User: The target is an acylphosphatase from Bdellovibrionota.

Target sequence: MLQMTLIIKGKVQRVGFRYSVVDFVHSEKLPIVGHVRNMPDGSVHVIAQGDIEALKELHRFCTKGPPRAEVREVEQDLIQINKAEFSDFVVLAD

Starting nanobody, numbered sequentially: EVQLVESGGGLVQPGGSLRLSCAASDYSLTGSIRGWYRQAPGKGREFVAAILRNNNTVYADSVKGRFTISRDNSKNTVYLQMNSLRAEDTAVYYCAANWRNVFYWRYWGQGTQVTVSS

Co-folded model of the target and the binder:
Amino acid sequence: MLQMTLIIKGKVQRVGFRYSVVDFVHSEKLPIVGHVRNMPDGSVHVIAQGDIEALKELHRFCTKGPPRAEVREVEQDLIQINKAEFSDFVVLAD
Amino acid sequence: EVQLVESGGGLVQPGGSLRLSCAASDYSLTGSIRGWYRQAPGKGREFVAAILRNNNTVYADSVKGRFTISRDNSKNTVYLQMNSLRAEDTAVYYCAANWRNVFYWRYWGQGTQVTVSS
């Protein structure tokens, strides 16, 4: 099992980004747990745990985001983990 | 033109070991993200392992603990050490390279056959 961390930069806050990520994970039934949150520097951070193919689909969505978003950069990190550390995929409050 | 060339494939018995190599023809890929995929007959291409720019390594669950990815930047070469081989490891193994992330691979090798059979 893998953990992906995304740092999403651009016009990505106050455009429905976080909720669109959660909607994507749930509507596509991706076997991903973790969360998405706004950061004080204007970026959106994603922590996602799952298999490589599910994480690829989530990454693809996050490079575009919802219609009002303007994604300029997505930084990615990936690490090996033994087990899931979350129970669902949720938005975390500011 | 950047080329990736795999070697080290072959026929091996279950429980055996093989070491695959992937040499890049150009040092422009030194320190890049490198990975291994495999494709069995009639199946889609499957992720095996990757080594990231920071040298972190990640594995598919099916090979974790049996396979080890490593690299030697002085030779511009990436290796896949495969131990405790099983029949289900039979596939064509492809190496790949990219600078950005582990999902979108720009360069691919031609593949090397690994056959695990008693």
């Amino acid at each position: 099992m893998l953990q992906m961390t995304l740092i999403i930069k651009g016009k990505v806050q106050r455009v429905g980004f976080r909720y669109s990520v959660v909607d994507f994970v749930h509507s596509e039934k991706l076997p991903i747990v973790g969360h998405v949150r706004n950061m004080p520097d204007g970026s959106v951070h994603v922590i996602a745990q799952g298999d490589i193919e599910a994480l690829k689909e989530l990454h693809r969505f996050c490079t575009k985001g919802p219609p009002r978003a303007e994604v300029r950069e997505v930084e990615q990190d990936l690490i090996q983990i033994n087990k899931a550390e979350f129970s669902d995929f949720v938005v975390l409050a500011d | 033109e950047v080329q990736l060339v795999e070697s080290g494939g072959g026929l091996v018995q279950p429980g055996g070991s093989l070491r695959l190599s992937c040499a890049a023809s150009d040092y422009s890929l030194t320190g890049s993200i490198r990975g291994w995929y495999r494709q069995a007959p009639g199946k889609g291409r499957e992720f095996v392992a990757a080594i990231l720019r920071n040298n972190n390594t990640v594995y598919a669950d099916s090979v974790k603990g049996r396979f080890t990815i490593s690299r030697d930047n002085s030779k511009n070469t990436v290796y896949l050490q495969m131990n405790s081989l099983r029949a289900e490891d039979t596939a064509v193994y492809y190496c790949a390279a990219n600078w950005r992330n582990v999902f979108y691979w720009r360069y691919w090798g031609q593949g090397t056959q690994v056959t695990v059979s008693s």

Advisor: Every structure and binding outcome here is a prediction from modeling, not a measurement.

User: What happens with L52I and F103W in the nanobody?

Advisor: This candidate is a much poorer predicted binder. In the parent sequence, L52 in CDR2 rests on target L78, while F103 in CDR3 nestles among target M4, I52, L55, K56, H59 and Q76. The variant has no reliable bound model. Tryptophan may be too bulky for that site, but the branching change at 52 could also matter.

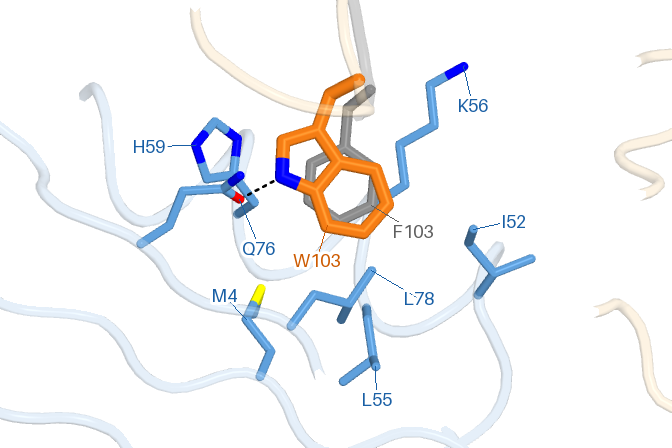
F103W is shown near target M4, I52, L55 and H59, with the old side chain gray, the new one orange and target residues blue. Here and below, any dashes link polar atoms that lie close in one sampled model; the discussion ignores those that don't recur across predictions.

User: How about L52F, V58Y and Y104F?

Advisor: They are predicted to diminish binding sharply, and no dependable pose emerges. Binder V58 in CDR2 normally lies against target L2, L78 and I79, beside the contact made by binder L52, so aromatic rings at both positions may crowd this hydrophobic strand surface. Binder Y104 in CDR3 only grazes the target in the parent.

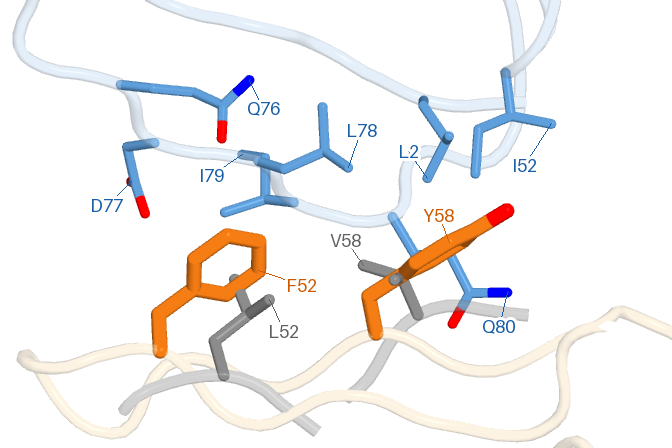
V58Y and L52F are shown with target L2, L78, I79 and Q80.

User: And N54Y with F103G?

Advisor: The pair makes a far poorer predicted binder, with no convincing placement on the target. Glycine removes the binder's most widely contacting side chain, a plausible cause, although N54Y also adds bulk where CDR2 brushes target D77.

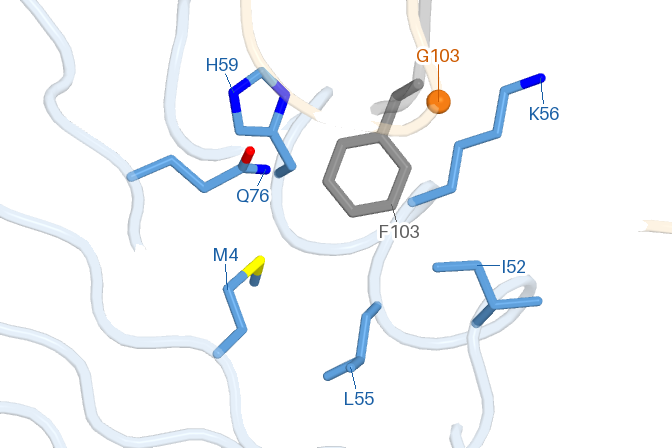
F103G is overlaid on the parent's pose, among target M4, I52, L55, K56, H59 and Q76.

User: What do L52Q and N56H do?

Advisor: They give a better predicted binder and enter the parent sequence. Binder Q52 keeps leucine's contact with target L78 and adds a hydrogen bond to its backbone. Where binder N56 only skimmed the strand, H56 hydrogen-bonds to target D77 and leans on I79. Elsewhere, binder N54 gains a hydrogen bond to D77, V102 bonds through its backbone to target Q76, and N101 meets target H59. Polar CDR2 side chains seem to suit this strand, though the two substitutions cannot be credited separately.

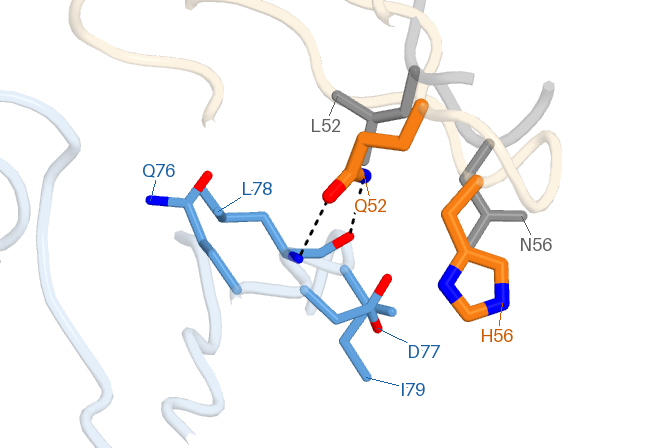
L52Q and N56H are shown along target Q76, D77, L78 and I79.

User: What about H56T, R100S and Y104L?

Advisor: Predicted binding falls steeply. Threonine gives up histidine's contacts with target D77 and I79 and just brushes L78, perhaps for lack of reach. Binder N54 loses its bond to D77, Q52 stops packing against L78, and N101 shifts from target H59 to Q76. L104 also loses tyrosine's contacts with target K56 and H59, while CDR3 position 100 has no lasting contact either way.

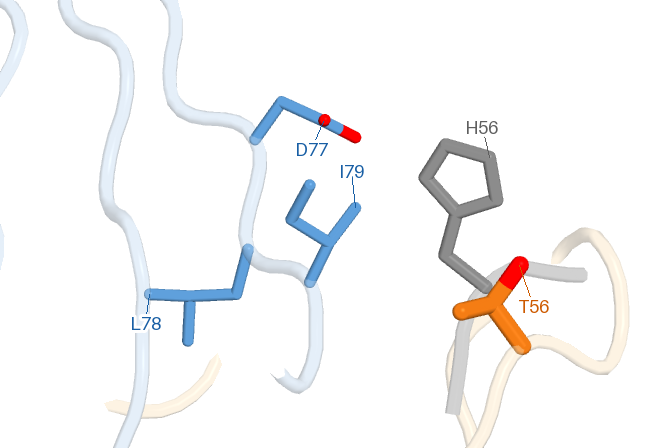
H56T is shown beside target D77, L78 and I79.

User: How do F103E and Y104I fare?

Advisor: This is a much poorer predicted binder, lacking a trustworthy pose. Glutamate would place a charge against target M4, I52 and L55, which is probably costly, and isoleucine replaces the ring that lies on target K56 and H59.

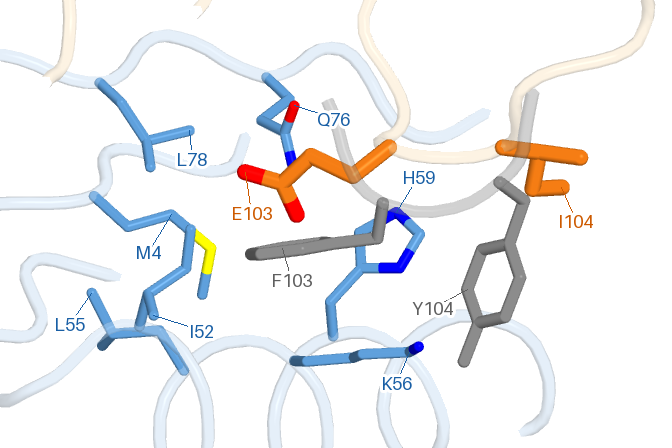
F103E and Y104I are overlaid on the parent's pose, near target I52, L55, K56 and H59.

User: What comes of V58A and V102A?

Advisor: They are predicted to diminish binding greatly. Binder A58 still touches target L2 and L78 but no longer reaches I79. A102 keeps the backbone hydrogen bond to target Q76 but loses valine's contact with L78, and binder Q52 loses both its packing and its hydrogen bond there. The valines together appear to hold the binder snugly around L78.

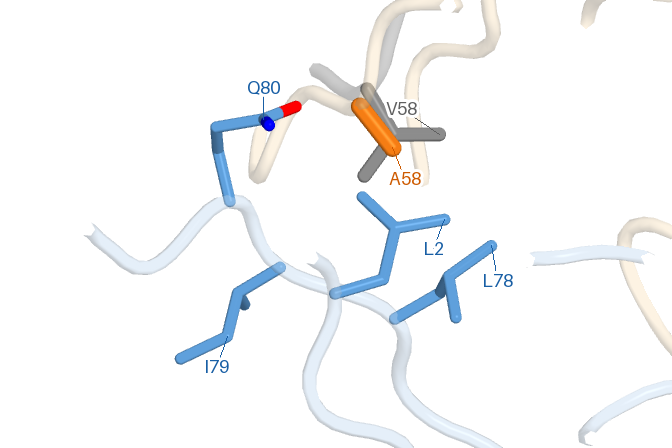
V58A is shown with target L2, L78, I79 and Q80.

User: And N54Y with Y104W?

Advisor: The result is a far poorer predicted binder. Binder Y54 forfeits asparagine's hydrogen bond to target D77 and finds no replacement. W104 lies against target R60 instead of K56 and H59, while binder N101 picks up target Q76. Those new contacts apparently do not make up for the losses.

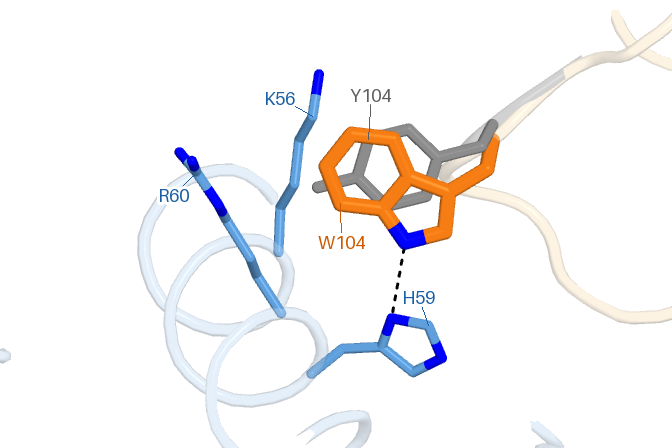
Y104W is shown near target K56, H59 and R60.

User: What about Q52R and V58M?

Advisor: Together they are predicted to diminish binding severely, leaving no reliable bound model. In the parent, binder Q52 and V58 both touch target L78, with Q52 also bonding to its backbone. Longer side chains may not fit there, and arginine brings a charge beside a hydrophobic patch.

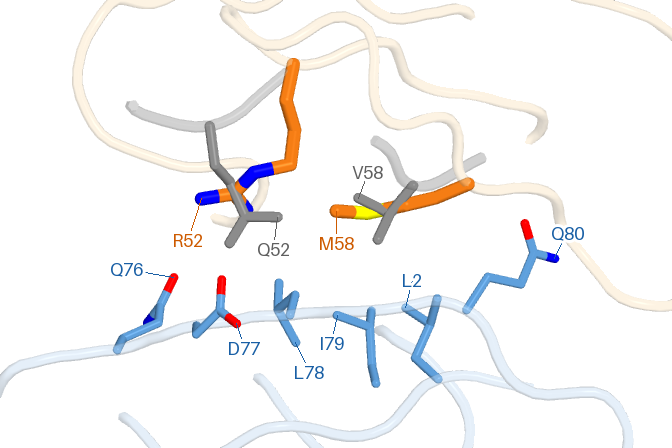
V58M and Q52R are shown with target L2, D77, L78 and I79.

User: How do Q52N and N101K compare with the parent?

Advisor: They make a much poorer predicted binder, whose placement is uncertain. Asparagine keeps the amide but may be too short to reach the backbone of target L78. Lysine puts a long, charged chain where binder N101 meets target H59, so either substitution could be responsible.

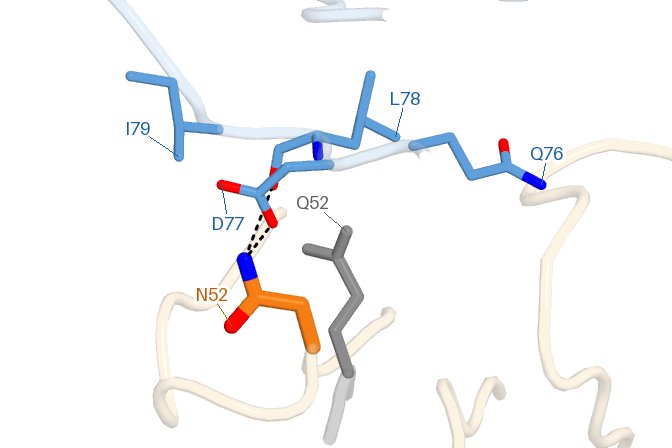
Q52N is shown along target Q76, D77, L78 and I79.

User: What happens with V58A and F103S?

Advisor: Predicted binding drops sharply, and no credible pose remains. Both substitutions shrink hydrophobic side chains, at position 58 against the target's strands and at 103 against its helix, probably leaving both patches underfilled.

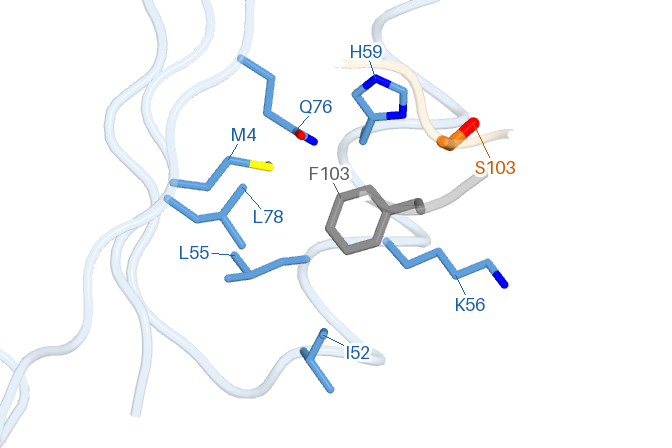
F103S is overlaid on the parent's pose, among target M4, I52, L55, K56 and H59.

User: And Y59F with N98G?

Advisor: These are predicted to boost binding, and both are carried forward. Binder F59 in CDR2 keeps tyrosine's backbone hydrogen bond to target Q80, which needs no hydroxyl. CDR3 position 98 has no lasting contact before or after. Binder N101 moves from target H59 to Q76, F103 loses target M4, and Y104 loses target K56. The contacts do not explain the gain, though glycine might let the loop settle differently.

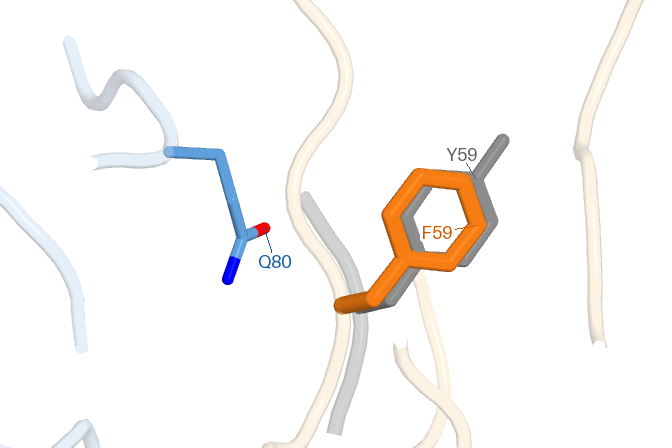
Y59F is shown beside target Q80.

User: What do T57D, N101Y and F103A do?

Advisor: They yield a far poorer predicted binder with no dependable pose. Alanine removes the ring that lies on target I52, L55, K56 and H59, a likely cost. Tyrosine also adds bulk where binder N101 meets target Q76, and aspartate adds charge where T57 in CDR2 grazes target Q80.

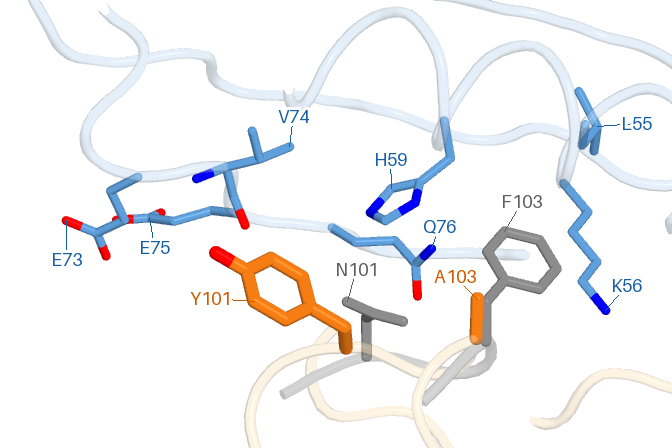
F103A and N101Y are overlaid on the parent's pose, near target L55, K56, H59 and Q76.

User: How about V102P, F103I and Y104I?

Advisor: This candidate is predicted to diminish binding heavily, and it has no convincing bound model. Proline lacks a backbone NH and restricts the loop, which could disturb binder V102's hydrogen bond to target Q76. Isoleucine at 103 stays hydrophobic but lacks the flat ring. Binder Y104 has no stable contact to lose in this parent.

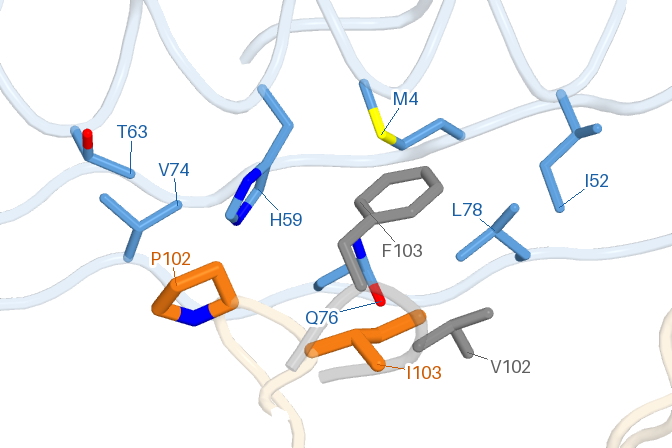
F103I and V102P are overlaid on the parent's pose, near target I52, H59, Q76 and L78.

User: What about G31N, N55G and Y104D?

Advisor: This is a better predicted binder and becomes the parent sequence. None of these positions, in CDR1, CDR2 and CDR3 respectively, holds a lasting target contact before or after, so the contacts offer no explanation. Loop shape or overall charge might contribute.

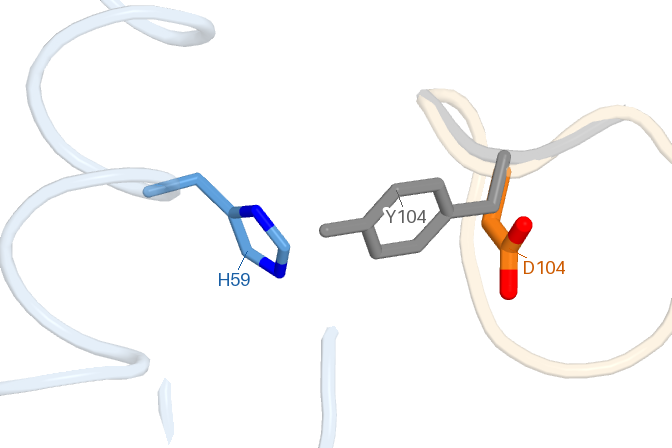
Y104D is shown near target H59.

User: And H56N, F59N and F103T?

Advisor: They give a much poorer predicted binder that cannot be placed reliably. Binder position 56 reverts from the histidine that engages target D77 and I79, and small, polar threonine replaces the ring at 103. Either could be costly. N59 could in principle still make the backbone bond to target Q80.

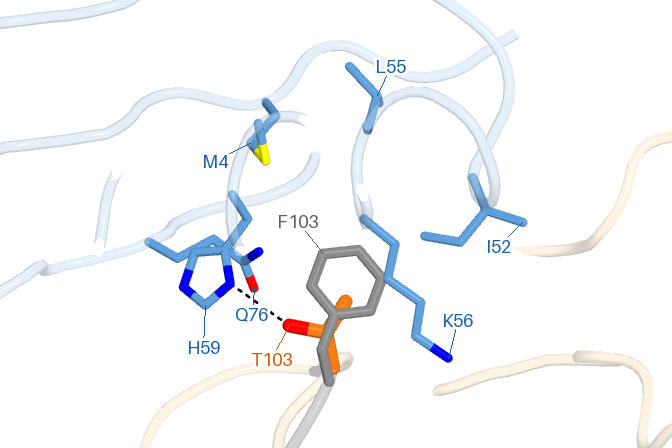
F103T is shown among target M4, I52, L55, K56, H59 and Q76.

User: How do V58I, F59G and F103Y fare?

Advisor: They are predicted to diminish binding. Binder I58 keeps valine's contacts with target L2, L78 and I79, and G59 retains the backbone bond to Q80. Y103 preserves phenylalanine's contacts and adds hydrogen bonds to the backbone of target I52 and K56. The only contact lost is binder K64's packing on Q80, so the cause is unclear. Glycine may loosen that region, or burying the hydroxyl may cost more than its bonds return.

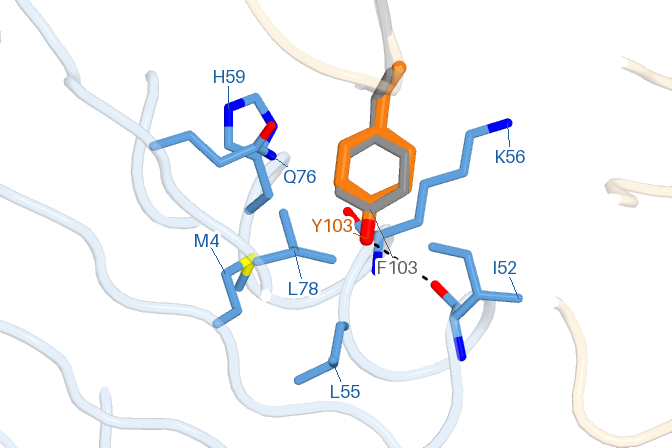
F103Y is shown among target I52, L55, K56, H59 and Q76.

User: Which design is best overall?

Advisor: The one carrying G31N, L52Q, N55G, N56H, Y59F, N98G and Y104D is a far better predicted binder than the start, and its interface is modeled with confidence.

Final sequence: EVQLVESGGGLVQPGGSLRLSCAASDYSLTNSIRGWYRQAPGKGREFVAAIQRNGHTVFADSVKGRFTISRDNSKNTVYLQMNSLRAEDTAVYYCAAGWRNVFDWRYWGQGTQVTVSS

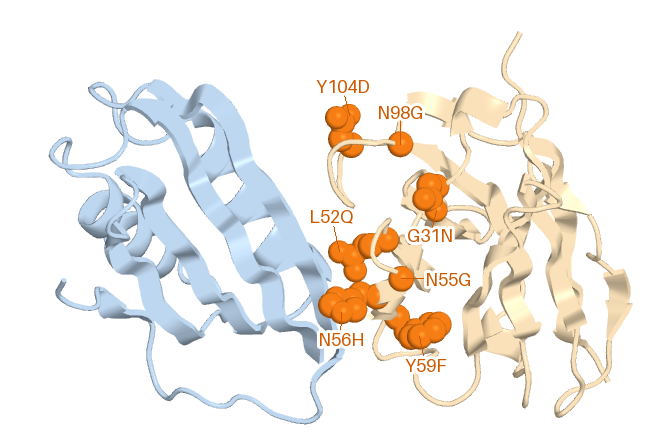
The whole final complex is shown with the target pale blue, the binder pale orange and side chains that differ from the start as orange spheres.

User: What does this target want from a binder?

Advisor: The predictions favor a phenylalanine at binder 103, set against target I52, L55, K56, H59 and Q76, and compact valines at binder 58 and 102 by the hydrophobic strand surface around target L78. Along that strand they favor polar side chains with enough reach: binder Q52 for the backbone of L78, and N54 and H56 for D77. The backbones of binder 59 and 102 bond to target Q80 and Q76. The framework helps too, with F47 on target I52, D61 bonding to the backbone of M1, and K64 engaging Q80, I81 and N82.

Binder positions 31, 55, 98 and 104 accept change without making lasting contacts in the final design. The predictions disfavor replacing F103, shrinking or enlarging V58, swapping out Q52, N54 or H56, and putting large side chains at 101. Because every candidate combines substitutions, these are patterns across candidates, and no single substitution's effect is isolated.